Client: The target is a DUF1491 family protein from Hyphomicrobiales.

Target sequence: MRVTSEFWVAAYTRRCFAEGAFAGVRRKGAQEAGAIFIIVDRLDTTFDFYGPAPQSFFDQEKPQDREFECLLEKATREDIEAKIQREERMDPDFWVVEIEDKEARCFLSLPKEPGPNDLFSGF

Starting minibinder sequence: SEYERYLAMKVQILLNMAQMVLDYVEWYSADMLKKAIEIIGAKIDQLEAAGATSPEFQEAKAIHEKLKAEYEAMQ

This is the structural model for those sequences.
């Protein structure tokens, strides 16, 4: 059984603290099932933006982990704000967590094996 | 201004962070809470140097003091 979005966010921020990174909730969403988006502030005026990944593989070692995919890399603040405004128009129940890390660490589970979209990248 | 809006956003993130740590303080060991207090303190110092003075910023500082009190109670 998956933990709620609120508990996931609390656990994620605690993990960031353990690694010495600042993390905080920029936007609260629906407590139980709100989609979770992560902003990484690289502290160089650019940002990475992550959102929920389509499920491609099951990670049985971490059944409570959520998978994410990078949606924007080294984007401007304006790009990030536009992305958030677009998501708000579609579904206002989402969470946004922002972390700060000069090494652009995200502390997220990312797809490691090819998903459906990755099956064609070898050509 | 854009800077003032950016600073206000960073202060809000700090405030939400501090409140979440306090709300879930029972989830923290003493060592983990000490780390969180240090990270929050460093962010407070950074934002103060950047000009933060808003009521939200003062609230974040107050929560930081509550976290320190929780840590001392664990000793």
């Amino acid at each position: 059984m998956r933990v709620t979005s609120e508990f996931w966010v609390a656990a994620y921020t605690r993990r960031c603290f353990a690694e010495g990174a600042f993390a905080g909730v920029r936007r609260k969403g629906a407590q139980e099932a709100g989609a979770i988006f992560i902003i990484v502030d690289r502290l160089d005026t650019t940002f990475d933006f992550y959102g929920p990944a389509p499920q491609s593989f099951f990670d049985q070692e971490k059944p409570q982990d959520r998978e994410f995919e990078c949606l924007l890399e080294k984007a401007t603040r304006e790009d990030i704000e536009a992305k958030i405004q677009r998501e708000e128009r579609m579904d206002p129940d989402f969470w946004v967590v922002e972390i700060e890390d000069k090494e652009a660490r995200c502390f997220l589970s990312l797809p490691k094996e090819p998903g459906p979209n990755d099956l064609f990248s070898g050509f | 201004s854009e800077y003032e809006r950016y600073l206000a956003m960073k202060v809000q993130i700090l405030l939400n962070m501090a409140q979440m740590v306090l709300d879930y303080v029972e989830w923290y060991s003493a060592d983990m809470l000490k780390k969180a207090i240090e990270i929050i303190g460093a962010k407070i110092d950074q934002l103060e140097a950047a000009g933060a003075t808003s009521p939200e910023f003062q609230e974040a500082k107050a929560i930081h003091e509550k976290l320190k009190a929780e840590y001392e109670a664990m000793q």

Consultant: Every structure and outcome here is a computed prediction, with no binding measurements behind it.

Client: What happens when the binder's tyrosine 28, in the loop after helix 1, is changed to valine?

Consultant: Predicted binding is reduced. Tyr28 rests against the target's Arg14 and Phe17, whereas valine only grazes Arg14. The binder's Tyr24 and Trp27 also lose some packing, which suggests that the swap unsettles its neighbors. The starting design remains the parent sequence, meaning the best so far, on which each new candidate is built.

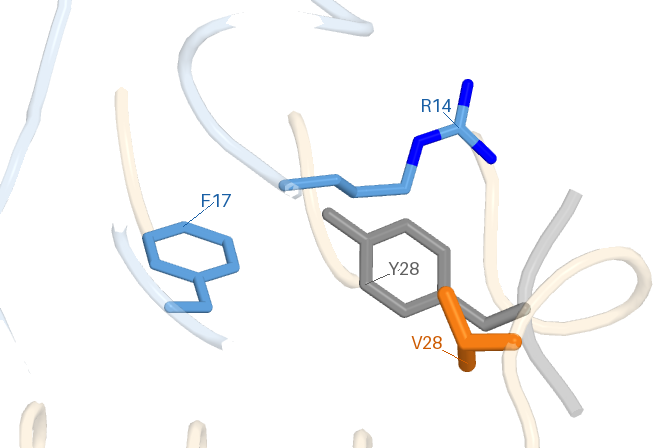
Tyrosine 28 to valine, with the old side chain in gray, the new one in orange, and target residues Arg14 and Phe17 in blue. In every panel, a dashed line is a polar contact in that particular model; the text follows the consensus of the predictions, so the two can differ.

Client: How about asparagine 16 to valine, in helix 1?

Consultant: The swap is computed to be unfavorable. Asn16 packs against the target's Val25 and hydrogen bonds to its backbone. Valine touches both Val25 and target Lys28, but its side chain cannot form a hydrogen bond, and the added packing apparently fails to compensate.

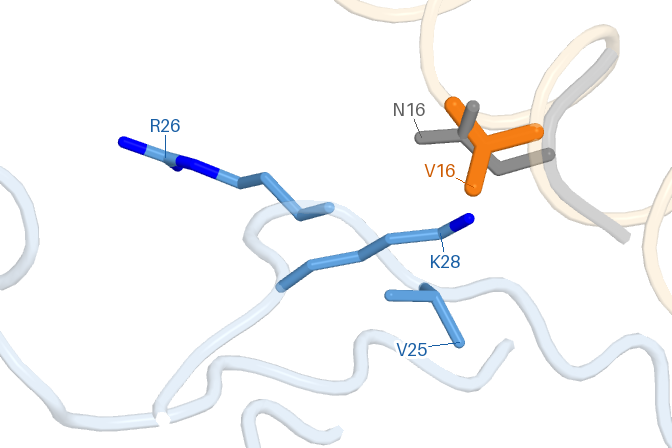
Asparagine 16 to valine, beside target Val25, Arg26 and Lys28.

Client: And methionine 32 to glutamate, in helix 2?

Consultant: The modelled interaction gets much stronger, and this candidate becomes the parent sequence. Methionine lies against the target's Arg14 and Ala18, while glutamate forms a salt bridge with Arg14. Giving that positive side chain a negative partner is the likely benefit. Packing also shifts elsewhere, with the binder's Ile40 reaching target Phe17 as the binder's Val21 leaves it.

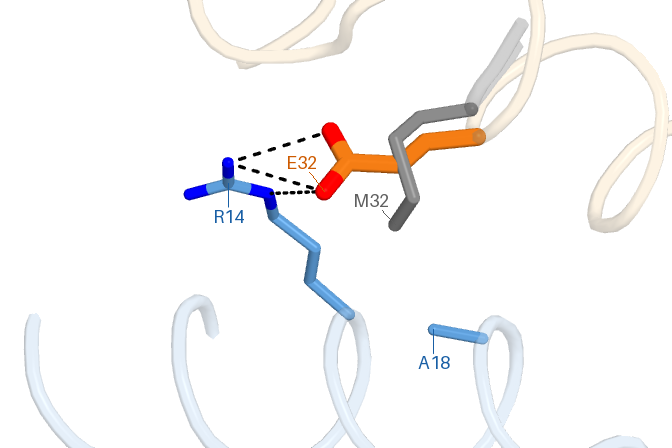
Methionine 32 to glutamate, with target Arg14 and Ala18.

Client: What does tryptophan 27 to glutamate do, at the end of helix 1?

Consultant: Predicted binding is improved, so Glu27 joins Glu32 in the parent sequence. Tryptophan touches the target's Phe7, Ala11 and Arg14. Glutamate keeps the Phe7 contact and makes a backbone hydrogen bond with Arg14, while the binder's Tyr24 gains a hydrogen bond to target Glu6. More negative charge near Arg14 may help too, although Glu27 shows no salt bridge.

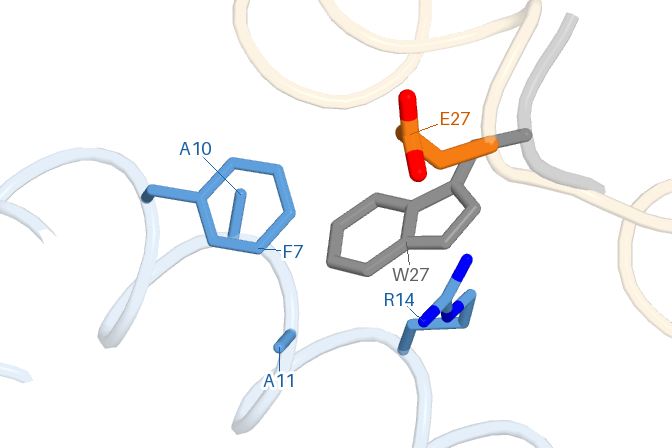
Tryptophan 27 to glutamate, near target Phe7, Ala10, Ala11 and Arg14.

Client: Back in the loop, what about tyrosine 28 to phenylalanine?

Consultant: That is predicted to be strongly deleterious. Either ring sits against the target's Arg14, and the only chemical difference is the hydroxyl. Target Phe17 trades its contact with the binder's Ile40 for one with Val21, but the contacts do not explain so large a loss.

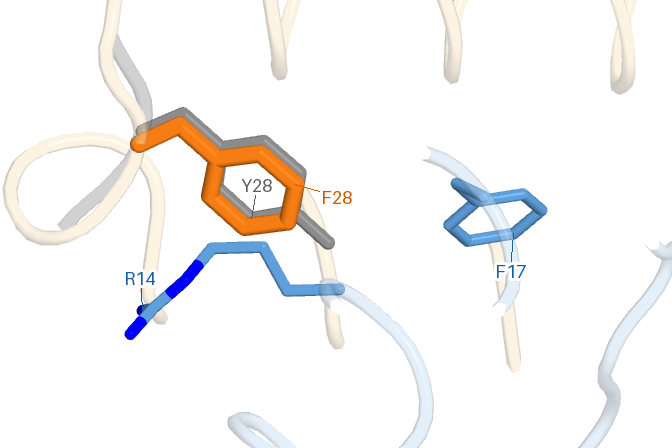
Tyrosine 28 to phenylalanine, with target Arg14 and Phe17.

Client: How does asparagine 16 to methionine fare?

Consultant: The modelled interaction gets weaker. Like valine, methionine touches the target's Val25 and Lys28 but gives up the hydrogen bond to the Val25 backbone. Two differently shaped nonpolar residues both fall short, pointing to that bond as the value of asparagine.

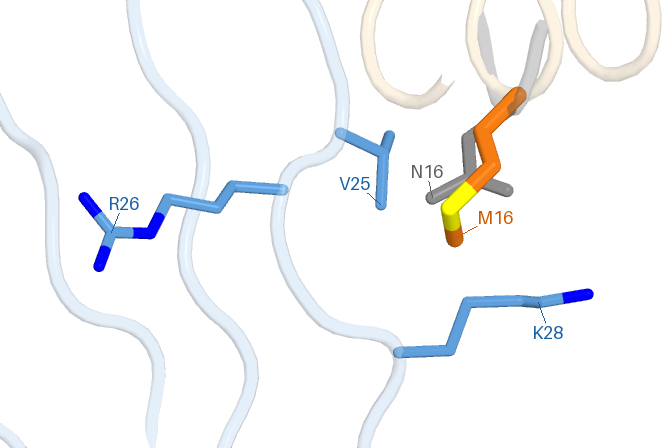
Asparagine 16 to methionine, alongside target Val25, Arg26 and Lys28.

Client: What follows from tyrosine 24 to methionine, in helix 1?

Consultant: Predicted binding is greatly reduced. Tyr24 lies across Glu6, Phe7 and Ala10 on a target helix and hydrogen bonds to Glu6. Methionine retains only Ala10, and the binder's Met20 and Glu27 lose packing as well. A flexible chain seems a poor substitute for a broad ring with a polar tip.

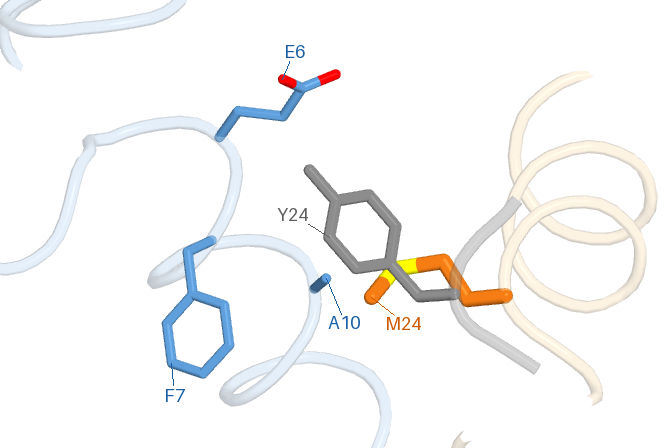
Tyrosine 24 to methionine, with target Glu6, Phe7 and Ala10.

Client: And tyrosine 24 to arginine?

Consultant: It is computed to be highly unfavorable. Arginine could in principle pair with the target's Glu6, but no salt bridge appears. It touches only target Ala10, losing tyrosine's hold on Glu6 and Phe7. An opposite charge nearby is apparently no replacement for the fit of the ring.

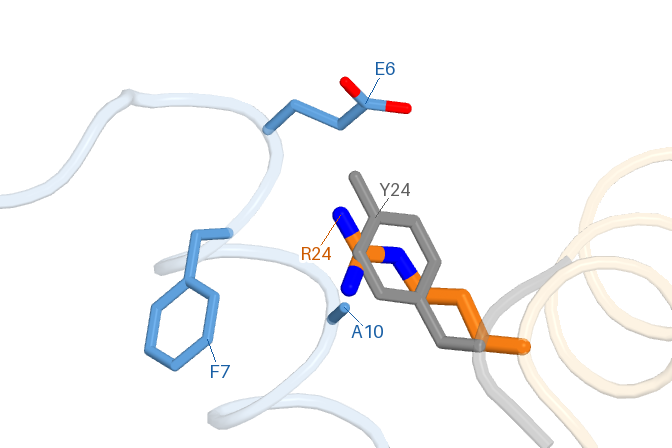
Tyrosine 24 to arginine, near target Glu6, Phe7 and Ala10.

Client: One helical turn earlier, what about methionine 20 to glutamine?

Consultant: The modelled interaction gets far weaker. Met20 sits on a hydrophobic patch formed by the target's Val9, Ala10, Val25 and Trp95. Glutamine keeps Val9 and Ala10 and adds a hydrogen bond to target Thr13, but loses Val25 and Trp95. The bond from binder Tyr24 to target Glu6 also disappears. Despite its similar length, glutamine is probably too polar for this site.

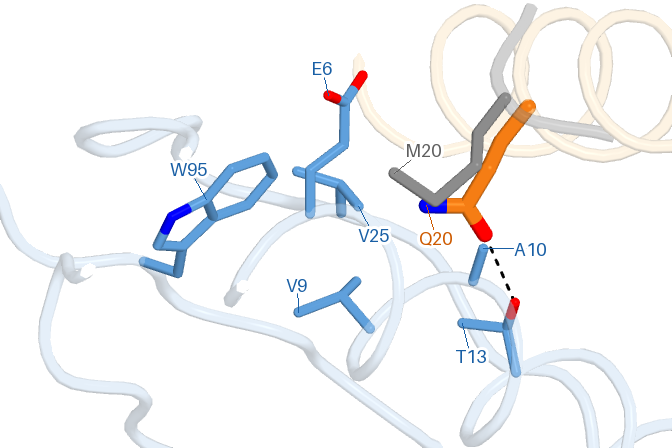
Methionine 20 to glutamine, among target Glu6, Val9, Ala10, Thr13, Val25 and Trp95.

Client: What is the effect of lysine 35 to aspartate, in helix 2?

Consultant: This swap is predicted to be deleterious. Lysine leans on the target's Ala18 and hydrogen bonds to its backbone, while aspartate only brushes Ala18 and neighboring Phe17. The likely reason is that aspartate is shorter and cannot donate a hydrogen bond to a backbone carbonyl.

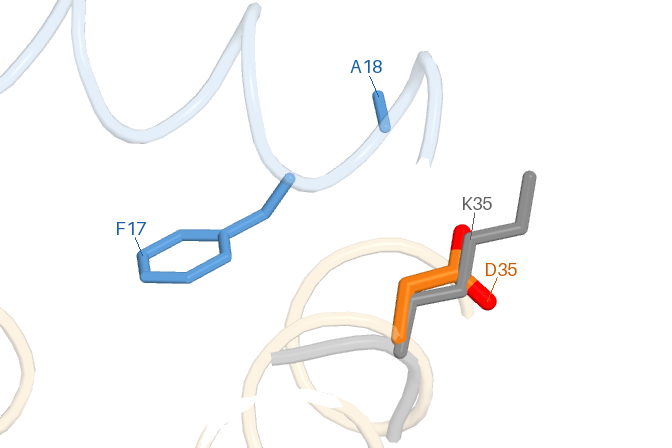
Lysine 35 to aspartate, beside target Phe17 and Ala18.

Client: How does the candidate with methionine 20 to tryptophan do?

Consultant: Its predicted binding is reduced. Tryptophan keeps methionine's target partners, Val9, Ala10, Val25 and Trp95, and adds Lys28. However, the binder's Asn16 stops packing against Val25, and its Tyr24 and Glu27 come away from target Phe7. The bulky ring may make room for itself at its neighbors' expense.

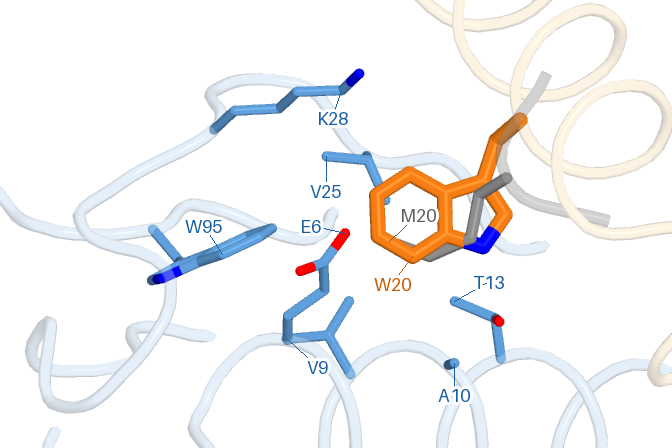
Methionine 20 to tryptophan, with target Glu6, Val9, Ala10, Thr13, Val25, Lys28 and Trp95.

Client: What about tyrosine 24 to valine?

Consultant: The modelled interaction gets much weaker. Valine makes no lasting contact with the target, so the packing against its Glu6, Phe7 and Ala10 goes, along with the hydrogen bond. Together with methionine and arginine, this suggests that the position depends on tyrosine's combination of reach, flat surface and hydroxyl.

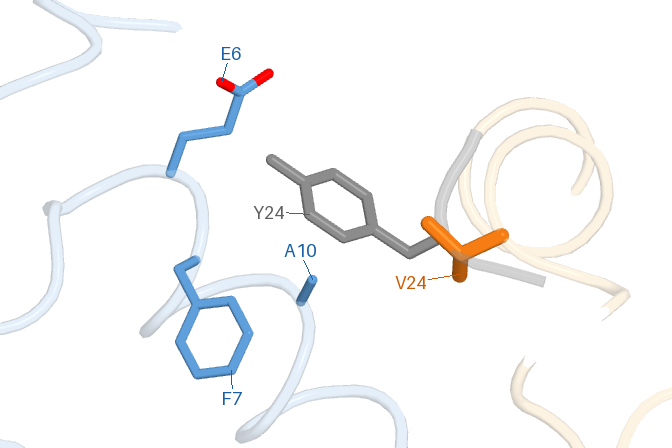
Tyrosine 24 to valine, shown with target Glu6, Phe7 and Ala10.

Client: And tyrosine 28 to alanine?

Consultant: Alanine is computed to be unfavorable. It hardly reaches the target's Arg14, where tyrosine rests. Helix 1 contacts also rearrange, with the binder's Met20 leaving target Val9 and Val25 for Thr13. As with valine here, a small side chain seems to leave Arg14 poorly covered.

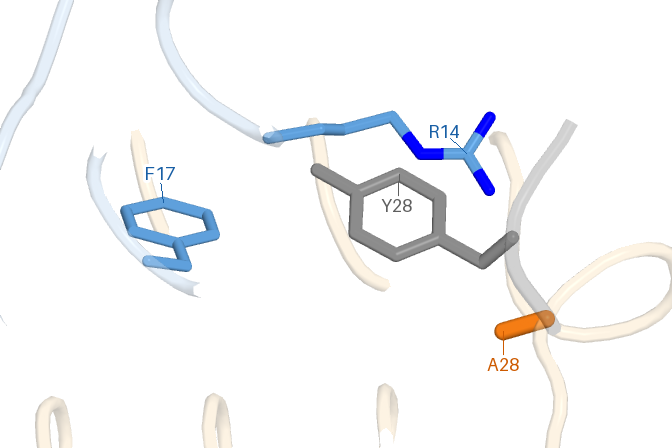
Tyrosine 28 to alanine, near target Arg14 and Phe17.

Client: At the same position, what does tyrosine 28 to glutamate give?

Consultant: Predicted binding is sharply reduced. Glutamate replaces tyrosine's packing with a glancing contact on the target's Arg14 and forms no salt bridge. Binder Tyr24 also loses its hydrogen bond to target Glu6. Another negative charge beside the binder's Glu27 and Glu32 may add a penalty, but charge cannot be the whole story, since uncharged replacements fall short too.

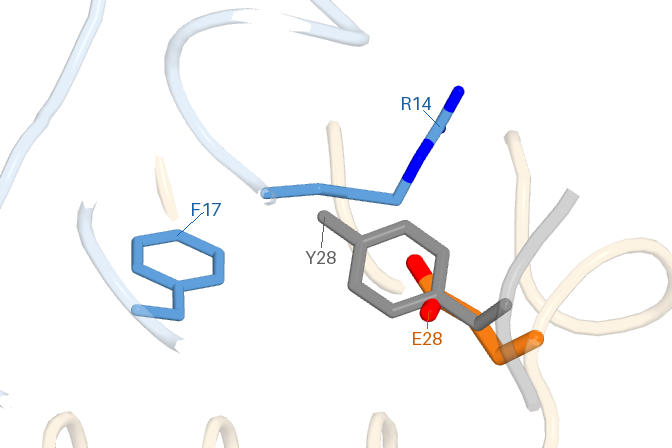
Tyrosine 28 to glutamate, alongside target Arg14 and Phe17.

Client: How does methionine 17 to alanine, in helix 1, turn out?

Consultant: It is predicted to be beneficial, and Ala17 is carried into the parent sequence. Methionine contacts the target's Phe17, Ala23 and Gly24, whereas alanine touches Phe22. The binder's Val21 regains target Phe17, though its Met20 loses target Trp95. A smaller side chain may let the helix settle more comfortably against the target's strand.

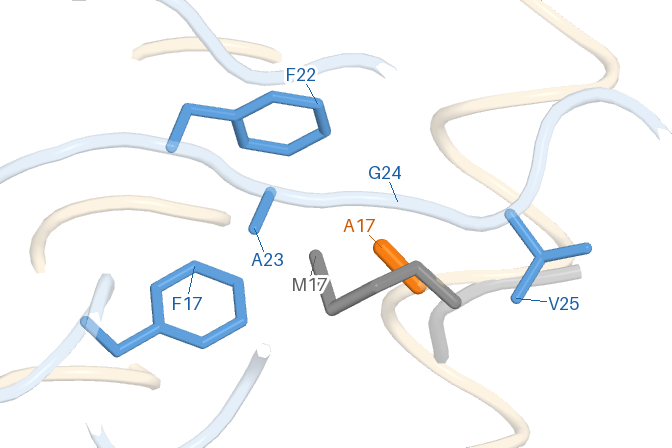
Methionine 17 to alanine, with target Phe17, Phe22, Ala23, Gly24 and Val25.

Client: What about isoleucine 39 to leucine, in helix 2?

Consultant: Predicted binding is essentially unchanged, and the parent sequence keeps isoleucine. Both residues contact the target's Phe17 and Gly20. With leucine, this position and the binder's Ile13 lose touch with target Phe22, yet a hydrophobic residue of the same size appears to serve about as well.

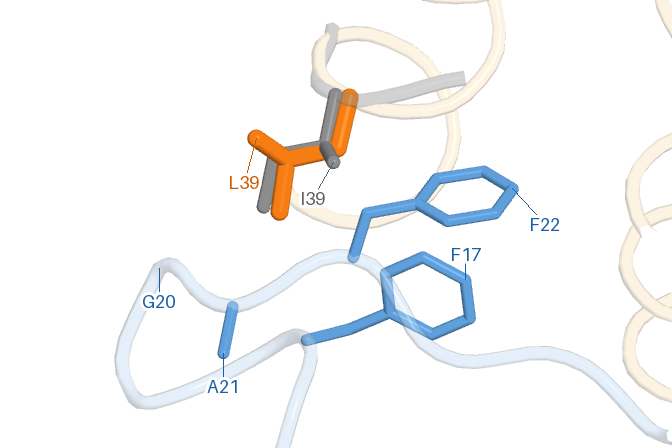
Isoleucine 39 to leucine, beside target Phe17, Gly20, Ala21 and Phe22.

Client: And leucine 14 to valine, in helix 1?

Consultant: The swap is predicted to be neutral and is not kept. Leucine only skims the target's Phe22, while valine packs against it. That contact seems to add little, perhaps because the position is at the edge of the interface.

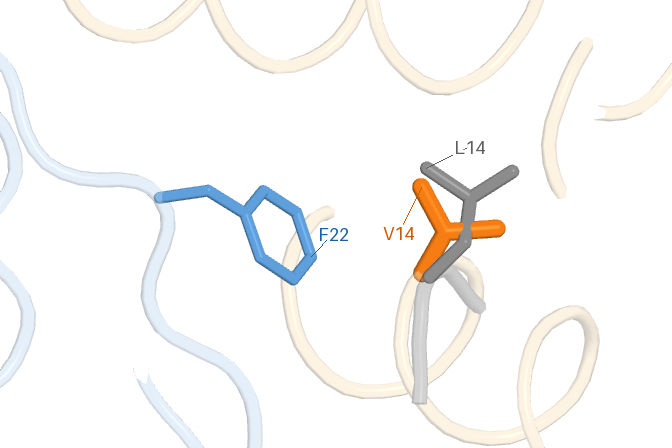
Leucine 14 to valine, with target Phe22.

Client: Which candidate ranks best overall?

Consultant: The one combining methionine 17 to alanine, tryptophan 27 to glutamate and methionine 32 to glutamate. Its predicted binding is greatly improved over the start, with the largest step coming at position 32, and its interface is modelled with confidence.

Its sequence is: SEYERYLAMKVQILLNAAQMVLDYVEEYSADELKKAIEIIGAKIDQLEAAGATSPEFQEAKAIHEKLKAEYEAMQ

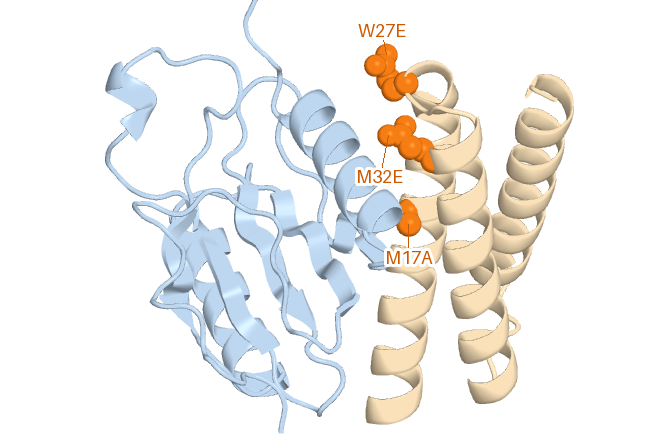
The whole complex, with the target in pale blue, the binder in pale orange, and the changed side chains Ala17, Glu27 and Glu32 as orange spheres.

Client: So what does this target want from a binder?

Consultant: Along binder helix 1, the predictions favor Asn16 for its hydrogen bond to the target's Val25 backbone, a small residue at 17, a flexible hydrophobic one such as methionine at 20, and tyrosine at 24 against target Glu6, Phe7 and Ala10. Around the target's Arg14, they favor tyrosine at binder position 28 and glutamates at 27 and 32. Glu32 forms a salt bridge when introduced but only packs against Arg14 in the best design, so that exact pairing is uncertain. Lysine is preferred to aspartate at 35, though its contact does not persist either.

The target's Phe17 and Phe22 are covered largely by nonpolar binder residues, including Ile13, Val21, Ala36, Ile39 and Ile40. The binder's Lys10 forms salt bridges with target Asp41, Glu98 and Glu100, despite lying near target Arg77, and the binder's Lys43 also pairs with Glu100. Of these positions only 39 is varied, so the roles of the others rest on the modelled structure alone.

The predictions weigh most heavily against replacing Tyr24, putting glutamine at 20, or putting phenylalanine or glutamate at 28. They also disfavor tryptophan at 20, small residues at 28 and nonpolar ones at 16, while tolerating leucine at 39 and valine at 14.